# A minibinder at the surface of a DUF2185 protein

The target was a DUF2185 domain-containing protein from Oxalobacteraceae.

Target sequence: MEWKFGDPPNVAVFTHRKIVDRTSSIVYVSHDQSDGAWQFLPADALDASNAALISLKNIVEIDEAIVILADLPLGWHAWRDSKEQPWQRARKSI

Starting binder sequence: MSKSEKLSILKEIYDFFKEKKVEEVSKEELEKIMEILKEIAKDNEEESELYKAVKEEIEKRGDDMNFMYTATLILIIFFLKVLLQ

This is the structural model for those sequences.
């Protein structure tokens, strides 16, 4: 299987316990300029107490379709209203 | 530990990382940094919970240096963001 991200599969990424537990879908993705790291978050992920770090490979195992965002540039983010909706992308203002 | 002491330590550690690739950092150096992050987090519940969860993930993956390196860097940045708010 061809790996689609520019980052190695075993880098750590920021996410949420609900994504890890598969009780919520990924609806927000950020490719951060400051450290090159990725975030994969559910709706209403403002609660830092549920933050989690897993590998990028683990994210792809949880949601294989997420690879459509593998080309999201540094400093950009993407969002959708639900798993059934298309992604919107934009440069982050910071 | 005071806020200014935490900021000074975190900035020094961050500066160490931003100039280095994973190949240039030893497991022993990352372990020392993780111990410092543990000490910084001990008086903040959210930081302590994230630290513990991340340490467990690192241990599950054995000597996966890519994971340990990137996880450590993400923790440093998270702790900096908490202090600067």
């Amino acid at each position: 299987m061809e790996w689609k991200f520019g980052d190695p599969p075993n880098v750590a990424v920021f996410t949420h316990r609900k994504i890890v537990d598969r009780t919520s879908s990924i609806v927000y993705v950020s490719h951060d300029q400051s450290d090159g790291a990725w975030q994969f978050l559910p709706a209403d992920a403002l609660d830092a107490s549920n933050a989690a770090l897993i590998s990028l490979k683990n994210i792809v195992e949880i949601d294989e379709a997420i690879v459509i965002l593998a080309d999201l540039p540094l400093g950009w983010h993407a969002w959708r209203d639900s798993k059934e909706q298309p992604w919107q992308r934009a440069r982050k203002s910071i | 530990m005071s806020k200014s002491e935490k900021l000074s330590i975190l900035k020094e550690i961050y500066d160490f990382f931003k100039e280095k690739k994973v190949e240039e950092v030893s497991k022993e150096e990352l372990e020392k940094i993780m111990e410092i992050l543990k000490e910084i987090a001990k008086d903040n519940e959210e930081e302590s919970e994230l630290y513990k969860a991340v340490k467990e993930e690192i241990e599950k993956r054995g000597d996966d240096m890519n994971f340990m390196y990137t996880a450590t860097l993400i923790l440093i940045i998270f702790f900096l963001k908490v202090l600067l708010q």

All structures and outcomes described here were computed, and none was measured by experiment.

## Helix 4 along the target's strands

The first variant combined E57M and T70V. The binder's E57 had only grazed target L53 and I54, while T70 lay against target V11 and A12 and hydrogen-bonded to the A12 backbone. Predicted target engagement fell far below that of the starting design, which remained the running best. No reliable bound structure emerged. Valine resembles threonine in shape but lacks its hydroxyl, so the missing hydrogen bond was a plausible cause, although E57M may have contributed.

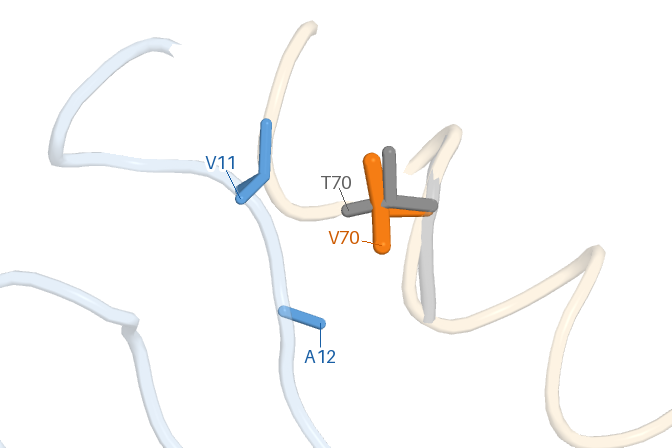
T70V beside target V11 and A12, overlaid on the earlier pose, with the old side chain gray, the new one orange and target residues blue. Each close-up shows one of several predicted models, with close polar atoms joined by dashes; the text follows the consensus of the predictions, so the two can differ.

T70G changed the same threonine, while F78D replaced a ring that rested on target F14 and A48. Introduced into this binder, the pair was a large setback for predicted binding, and the complex could not be modelled with confidence. Glycine removes the hydroxyl and tends to loosen helices, and aspartate probably suited the nonpolar patch poorly.

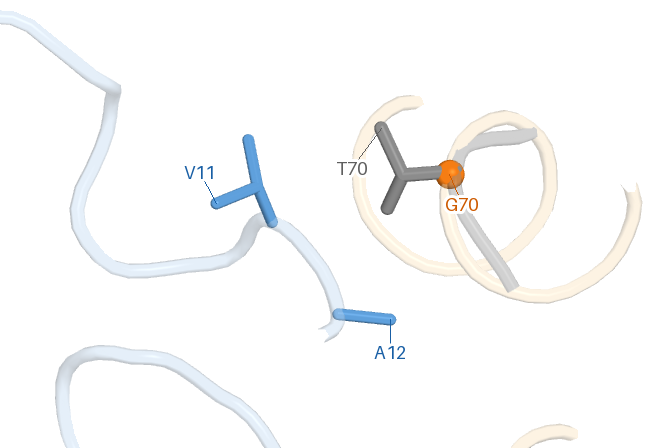
T70G near target V11 and A12, overlaid on the earlier pose.

Next came R61Q, I74K and I77V. The binder's R61 had hydrogen-bonded to target N58, I74 had touched target A12, V13, A37 and L53, and I77 had met target D35. Incorporating all three was expected to boost affinity, and this variant became the running best. Q61 kept the bond to N58, and V77 made no consistent contact. K74 lay along target A12, F14 and L53 and hydrogen-bonded to the A12 backbone. Lysine may have helped by adding a polar tip to a chain that could still pack, but its effect was not isolated.

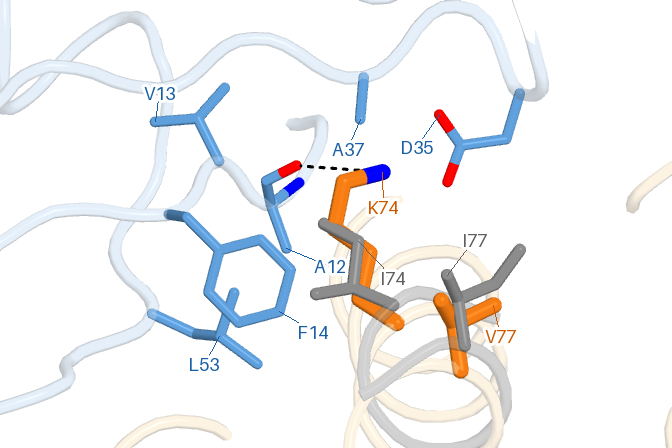
I74K and I77V with target A12, V13, F14, D35, A37 and L53.

## Helices 3 and 4 around target L53

E46Q, F67W and A71G were made together. The binder's E46 had touched target A48, and A71 had brushed target A12 and L53. F67 had nestled against target A12, I54 and S55, its backbone hydrogen-bonded to that of N10. The prediction was for worse binding. Q46 bonded to the target's A48 backbone and binder E49 gained a salt bridge to target R17, but W67 lacked the backbone bond and binder V54 left target L53. The larger ring may have shifted the helices.

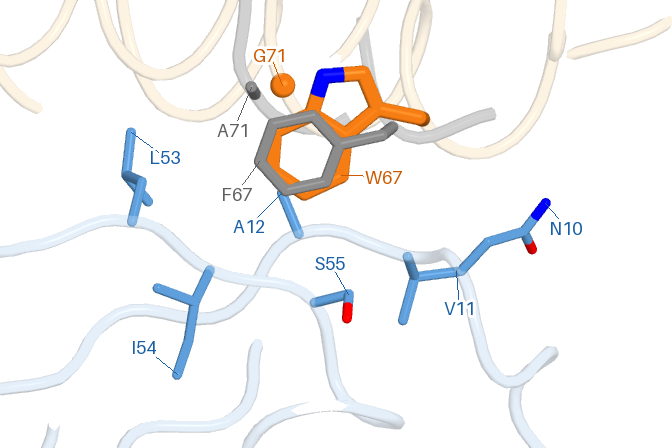
F67W and A71G with target N10, V11, A12, L53, I54 and S55.

A53T altered a binder residue with no persistent target contact, while Q61R restored arginine where glutamine had bonded to target N58. Modelled engagement improved, and both substitutions were carried forward in the new running best. T53 still made no lasting contact, and R61 bonded to the same N58. Elsewhere, binder Y14 gained a hydrogen bond to the target's S34 backbone, and binder L50 and F67 reached target A48 and L53, respectively. A subtle reseating was possible, but contacts at the substituted positions did not explain the gain.

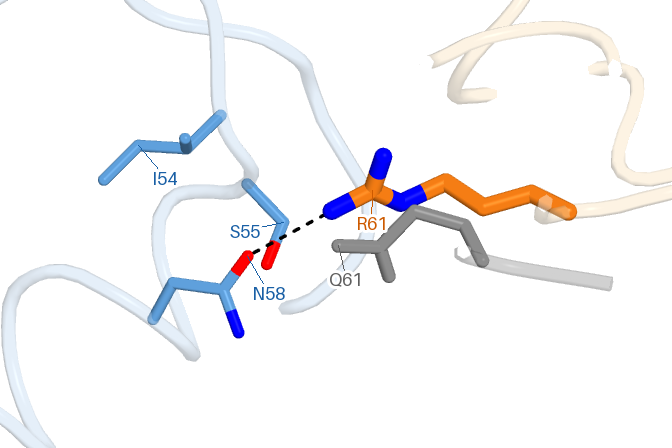
Q61R with target I54, S55 and N58.

## Target F14 and the neighboring aspartates

Another variant carried R61N, K74L and F78K. In the running best, R61 bonded to target N58, while K74 now formed salt bridges with target D32 and D35, bonded to the W38 backbone and touched F14 and A37. Binder F78 covered target F14, L46, D47, A48 and A51. These substitutions were a major setback for computed binding. N61 lost hold of the target, L74 made only nonpolar contacts with F14 and L53, and K78 touched F14 and bonded to target Q39. That bond probably could not repay the loss of salt bridges and aromatic packing.

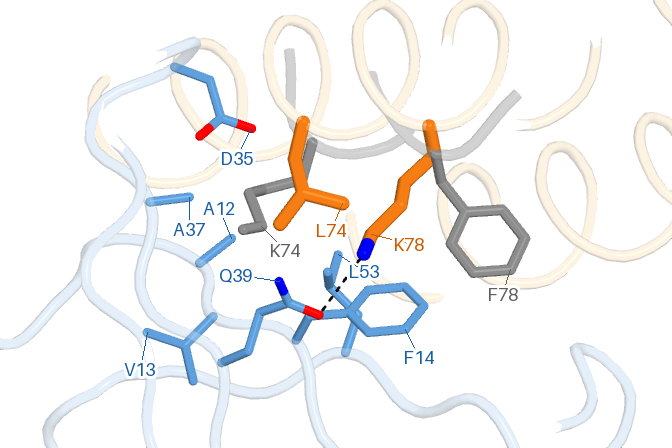
K74L and F78K with target A12, V13, F14, D35, A37, Q39 and L53.

K74M, L75W and F78V replaced the same lysine and phenylalanine, along with a leucine that skimmed target F14. Incorporating them was predicted to reduce affinity sharply. M74 lay against target F14, A37 and L53, W75 scarcely reached L53, and V78 retained only F14. Methionine has roughly lysine's reach without its charge, and valine covers less surface than phenylalanine, so either loss could have mattered.

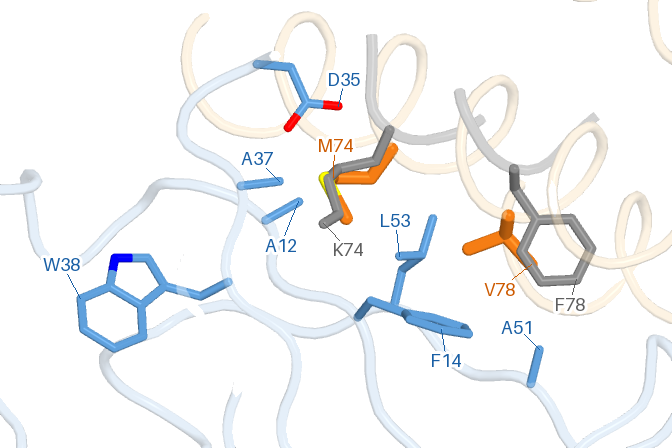
K74M and F78V with target A12, F14, D35, A37, W38, A51 and L53.

## The target loop at N10

V54L enlarged a binder side chain resting on target L53, and N66D replaced one hydrogen-bonded to target N10. The computed verdict was far worse binding. Both new residues still touched their partners, but D66 made no hydrogen bond, and binder K74 lost its bond to the target's W38 backbone. Aspartate cannot donate a side-chain hydrogen bond as asparagine does, which may have mattered, as may crowding by leucine.

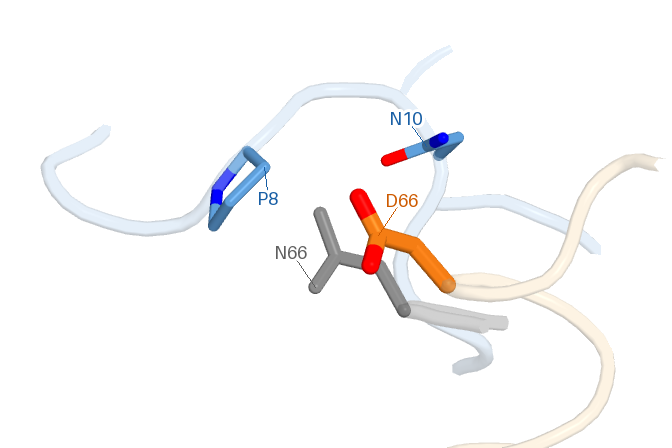
N66D beside target P8 and N10.

D64T, F67W and A71T followed. The binder's loop residue D64 had hydrogen-bonded to target N10, F67 had sat among target A12, L53, I54 and S55, and A71 had touched L53. Predicted engagement was greatly reduced relative to the running best, and no dependable binding arrangement was found. Both variants containing W67 thus fared poorly, suggesting limited room, though neither tested it alone.

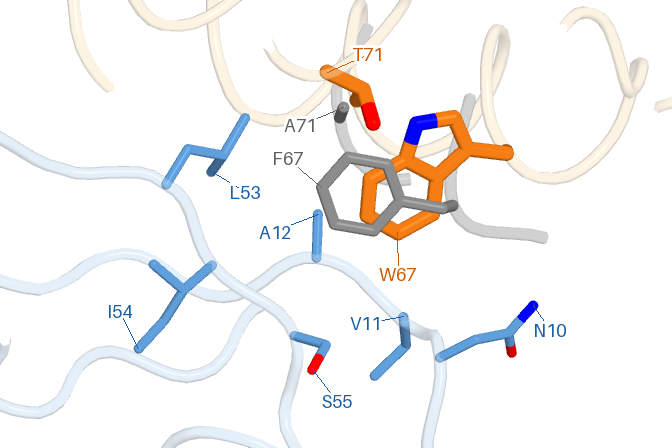
F67W and A71T with target N10, V11, A12, L53, I54 and S55.

## The rim at target A48 and the acidic patch

E46D shortened a binder side chain lying against target A48 and S49, and R61K replaced the arginine bonded to target N58. Together they were an essentially neutral change for predicted binding, and the running best was retained. D46 kept both contacts, whereas K61 hardly reached N58. With both charges preserved, the bond to N58 appeared dispensable.

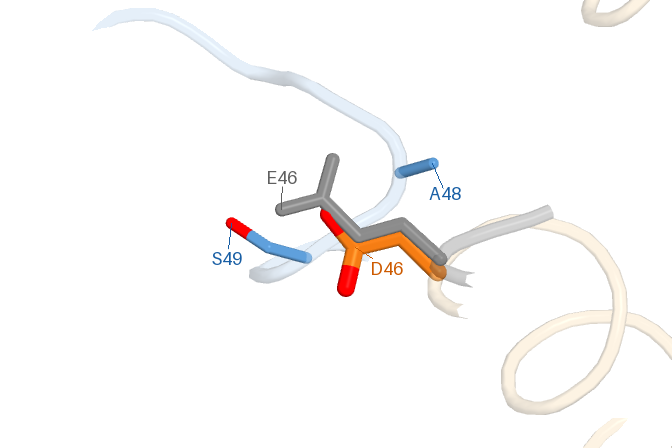
E46D beside target A48 and S49.

E46L changed the same rim residue, while K74D reversed the charge paired with target D32 and D35. Incorporating the two was expected to weaken affinity greatly. L46 preserved the rim contacts, but D74 touched only target F14 and L53, without salt bridges. Placing a carboxylate near two target aspartates was the likelier source of the loss.

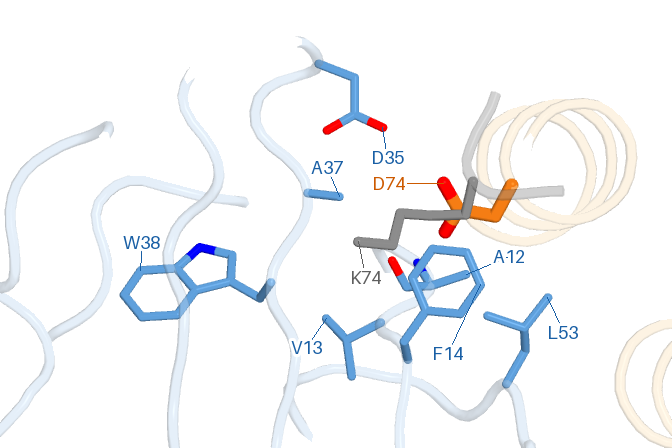
K74D with target A12, V13, F14, D35, A37, W38 and L53.

## The surface between target A12 and S55

Y14S, D64Y and F67L altered three binder contacts: Y14 with the target's S34 backbone, D64 with target N10, and the F67 ring with target A12 and L53 through S55. The prediction was for much worse binding, with no credible placement of the binder. Lost hydrogen bonds and reduced packing were both possible causes.

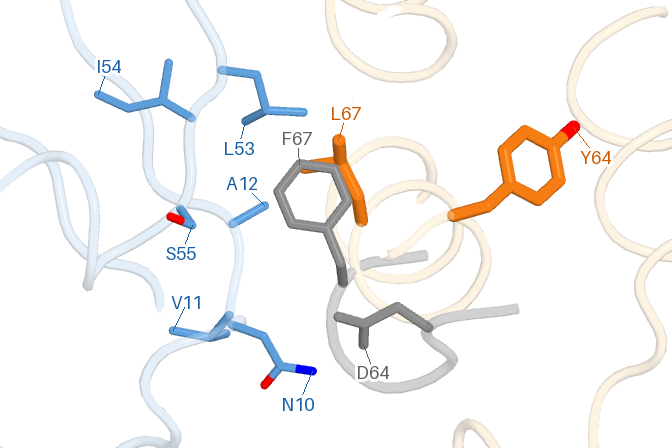
F67L and D64Y with target N10, V11, A12, L53, I54 and S55.

R61H and F67N replaced the binder's partner for target N58 and that same ring. Modelled engagement dropped steeply, and the bound geometry was uncertain. Since position 61 had accommodated glutamine and lysine, suspicion fell mainly on the small, polar asparagine facing a largely nonpolar surface.

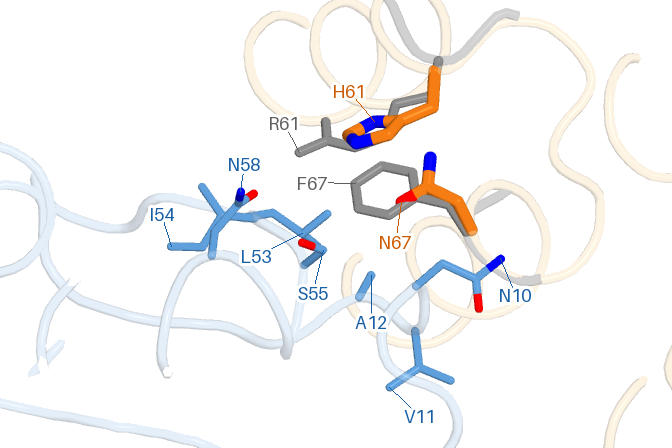
F67N and R61H, overlaid on the earlier pose, with target N10 to A12, L53 to S55 and N58.

F67S, T70K and L73I changed the ring again, together with the threonine bonded to the target's A12 backbone and a leucine touching target D35. In this binder they were a severe setback for predicted binding. No trustworthy complex was obtained, plausibly because the neighboring anchors at 67 and 70 were removed at once.

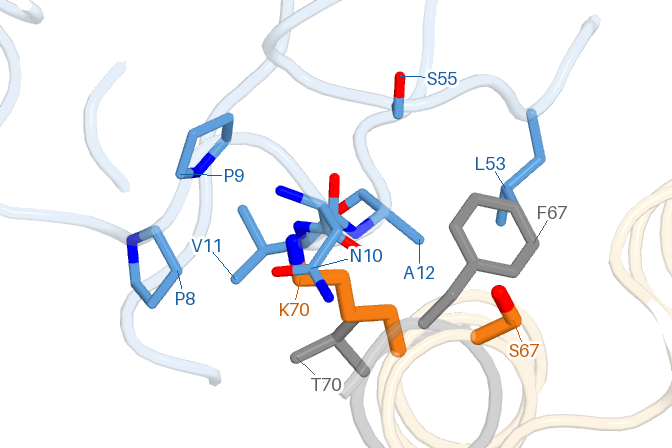
F67S and T70K, overlaid on the earlier pose, with target P8 to A12, L53 and S55.

L50M and V54A lay on the binder's helix 3, where L50 had touched target A48 and A51, and V54 target L53. Incorporating them was predicted to lower affinity greatly. M50 spread across target F14, A51, A52 and L53, but A54 only grazed L53, and binder F67 and A71 lost their packing against it. The wider reach of methionine apparently could not replace the original fit around that leucine.

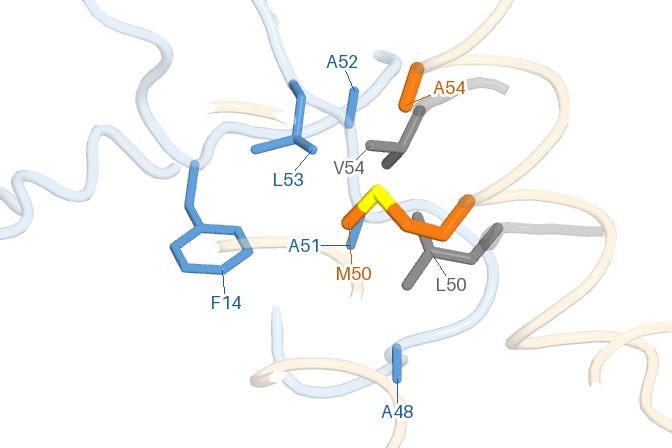
L50M and V54A with target F14, A48, A51, A52 and L53.

F67V and A71M shrank the binder side chain between target A12 and S55 and enlarged the one against target L53. The computed call was far worse binding, and no convincing bound structure resulted. Valine probably left a gap, while methionine may have crowded a close approach.

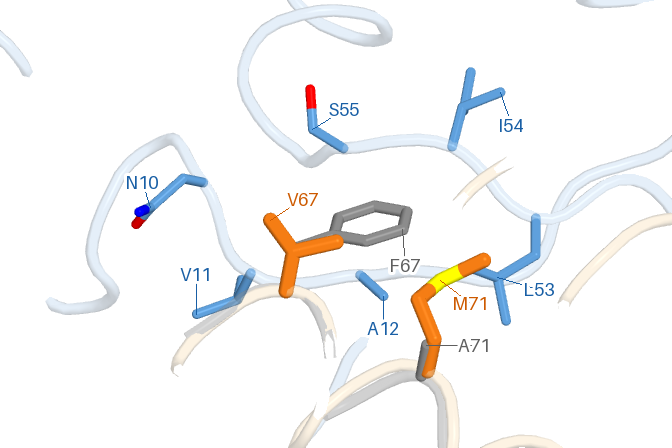
F67V and A71M, overlaid on the earlier pose, with target N10 to A12 and L53 to S55.

## The whole interface

The best design overall was the variant produced by A53T and Q61R. It differed from the start by A53T, I74K and I77V, and its predicted binding was far better.

Final binder sequence: MSKSEKLSILKEIYDFFKEKKVEEVSKEELEKIMEILKEIAKDNEEESELYKTVKEEIEKRGDDMNFMYTATLKLIVFFLKVLLQ

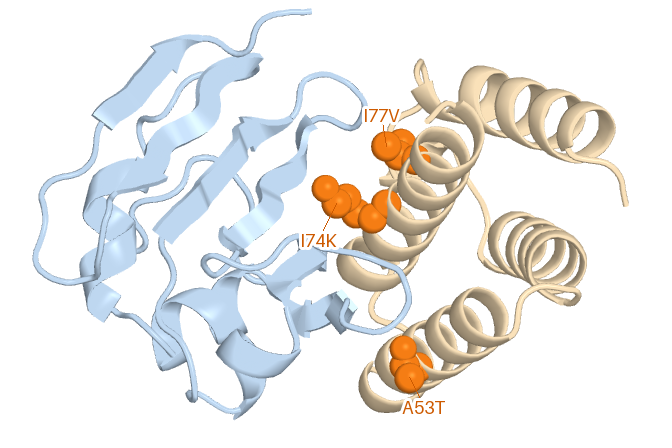
The final complex, with the target pale blue, the binder pale orange and side chains that differ from the start as orange spheres.

The predictions favored an interface carried by the binder's helix 4, although every preference was inferred from combined substitutions. Phenylalanine suited position 67, against target A12 and L53 to S55, and position 78, against target F14 and the loop around A48. Between them, threonine at 70 offered a hydroxyl to the target's A12 backbone, and lysine at 74 crossed target F14 to reach D32 and D35.

Around this core, the favored binder kept L50 against target A48 and A51, compact V54 and A71 against target L53, and hydrogen bonds from D64 and N66 to target N10 and from Y14 to target S34. Binder positions 46 and 61 tolerated substitutions that preserved charge. The predictions disfavored variants that replaced either phenylalanine, removed the hydroxyl at 70, neutralized or reversed the charge at 74, or disturbed the partners of target N10 and L53.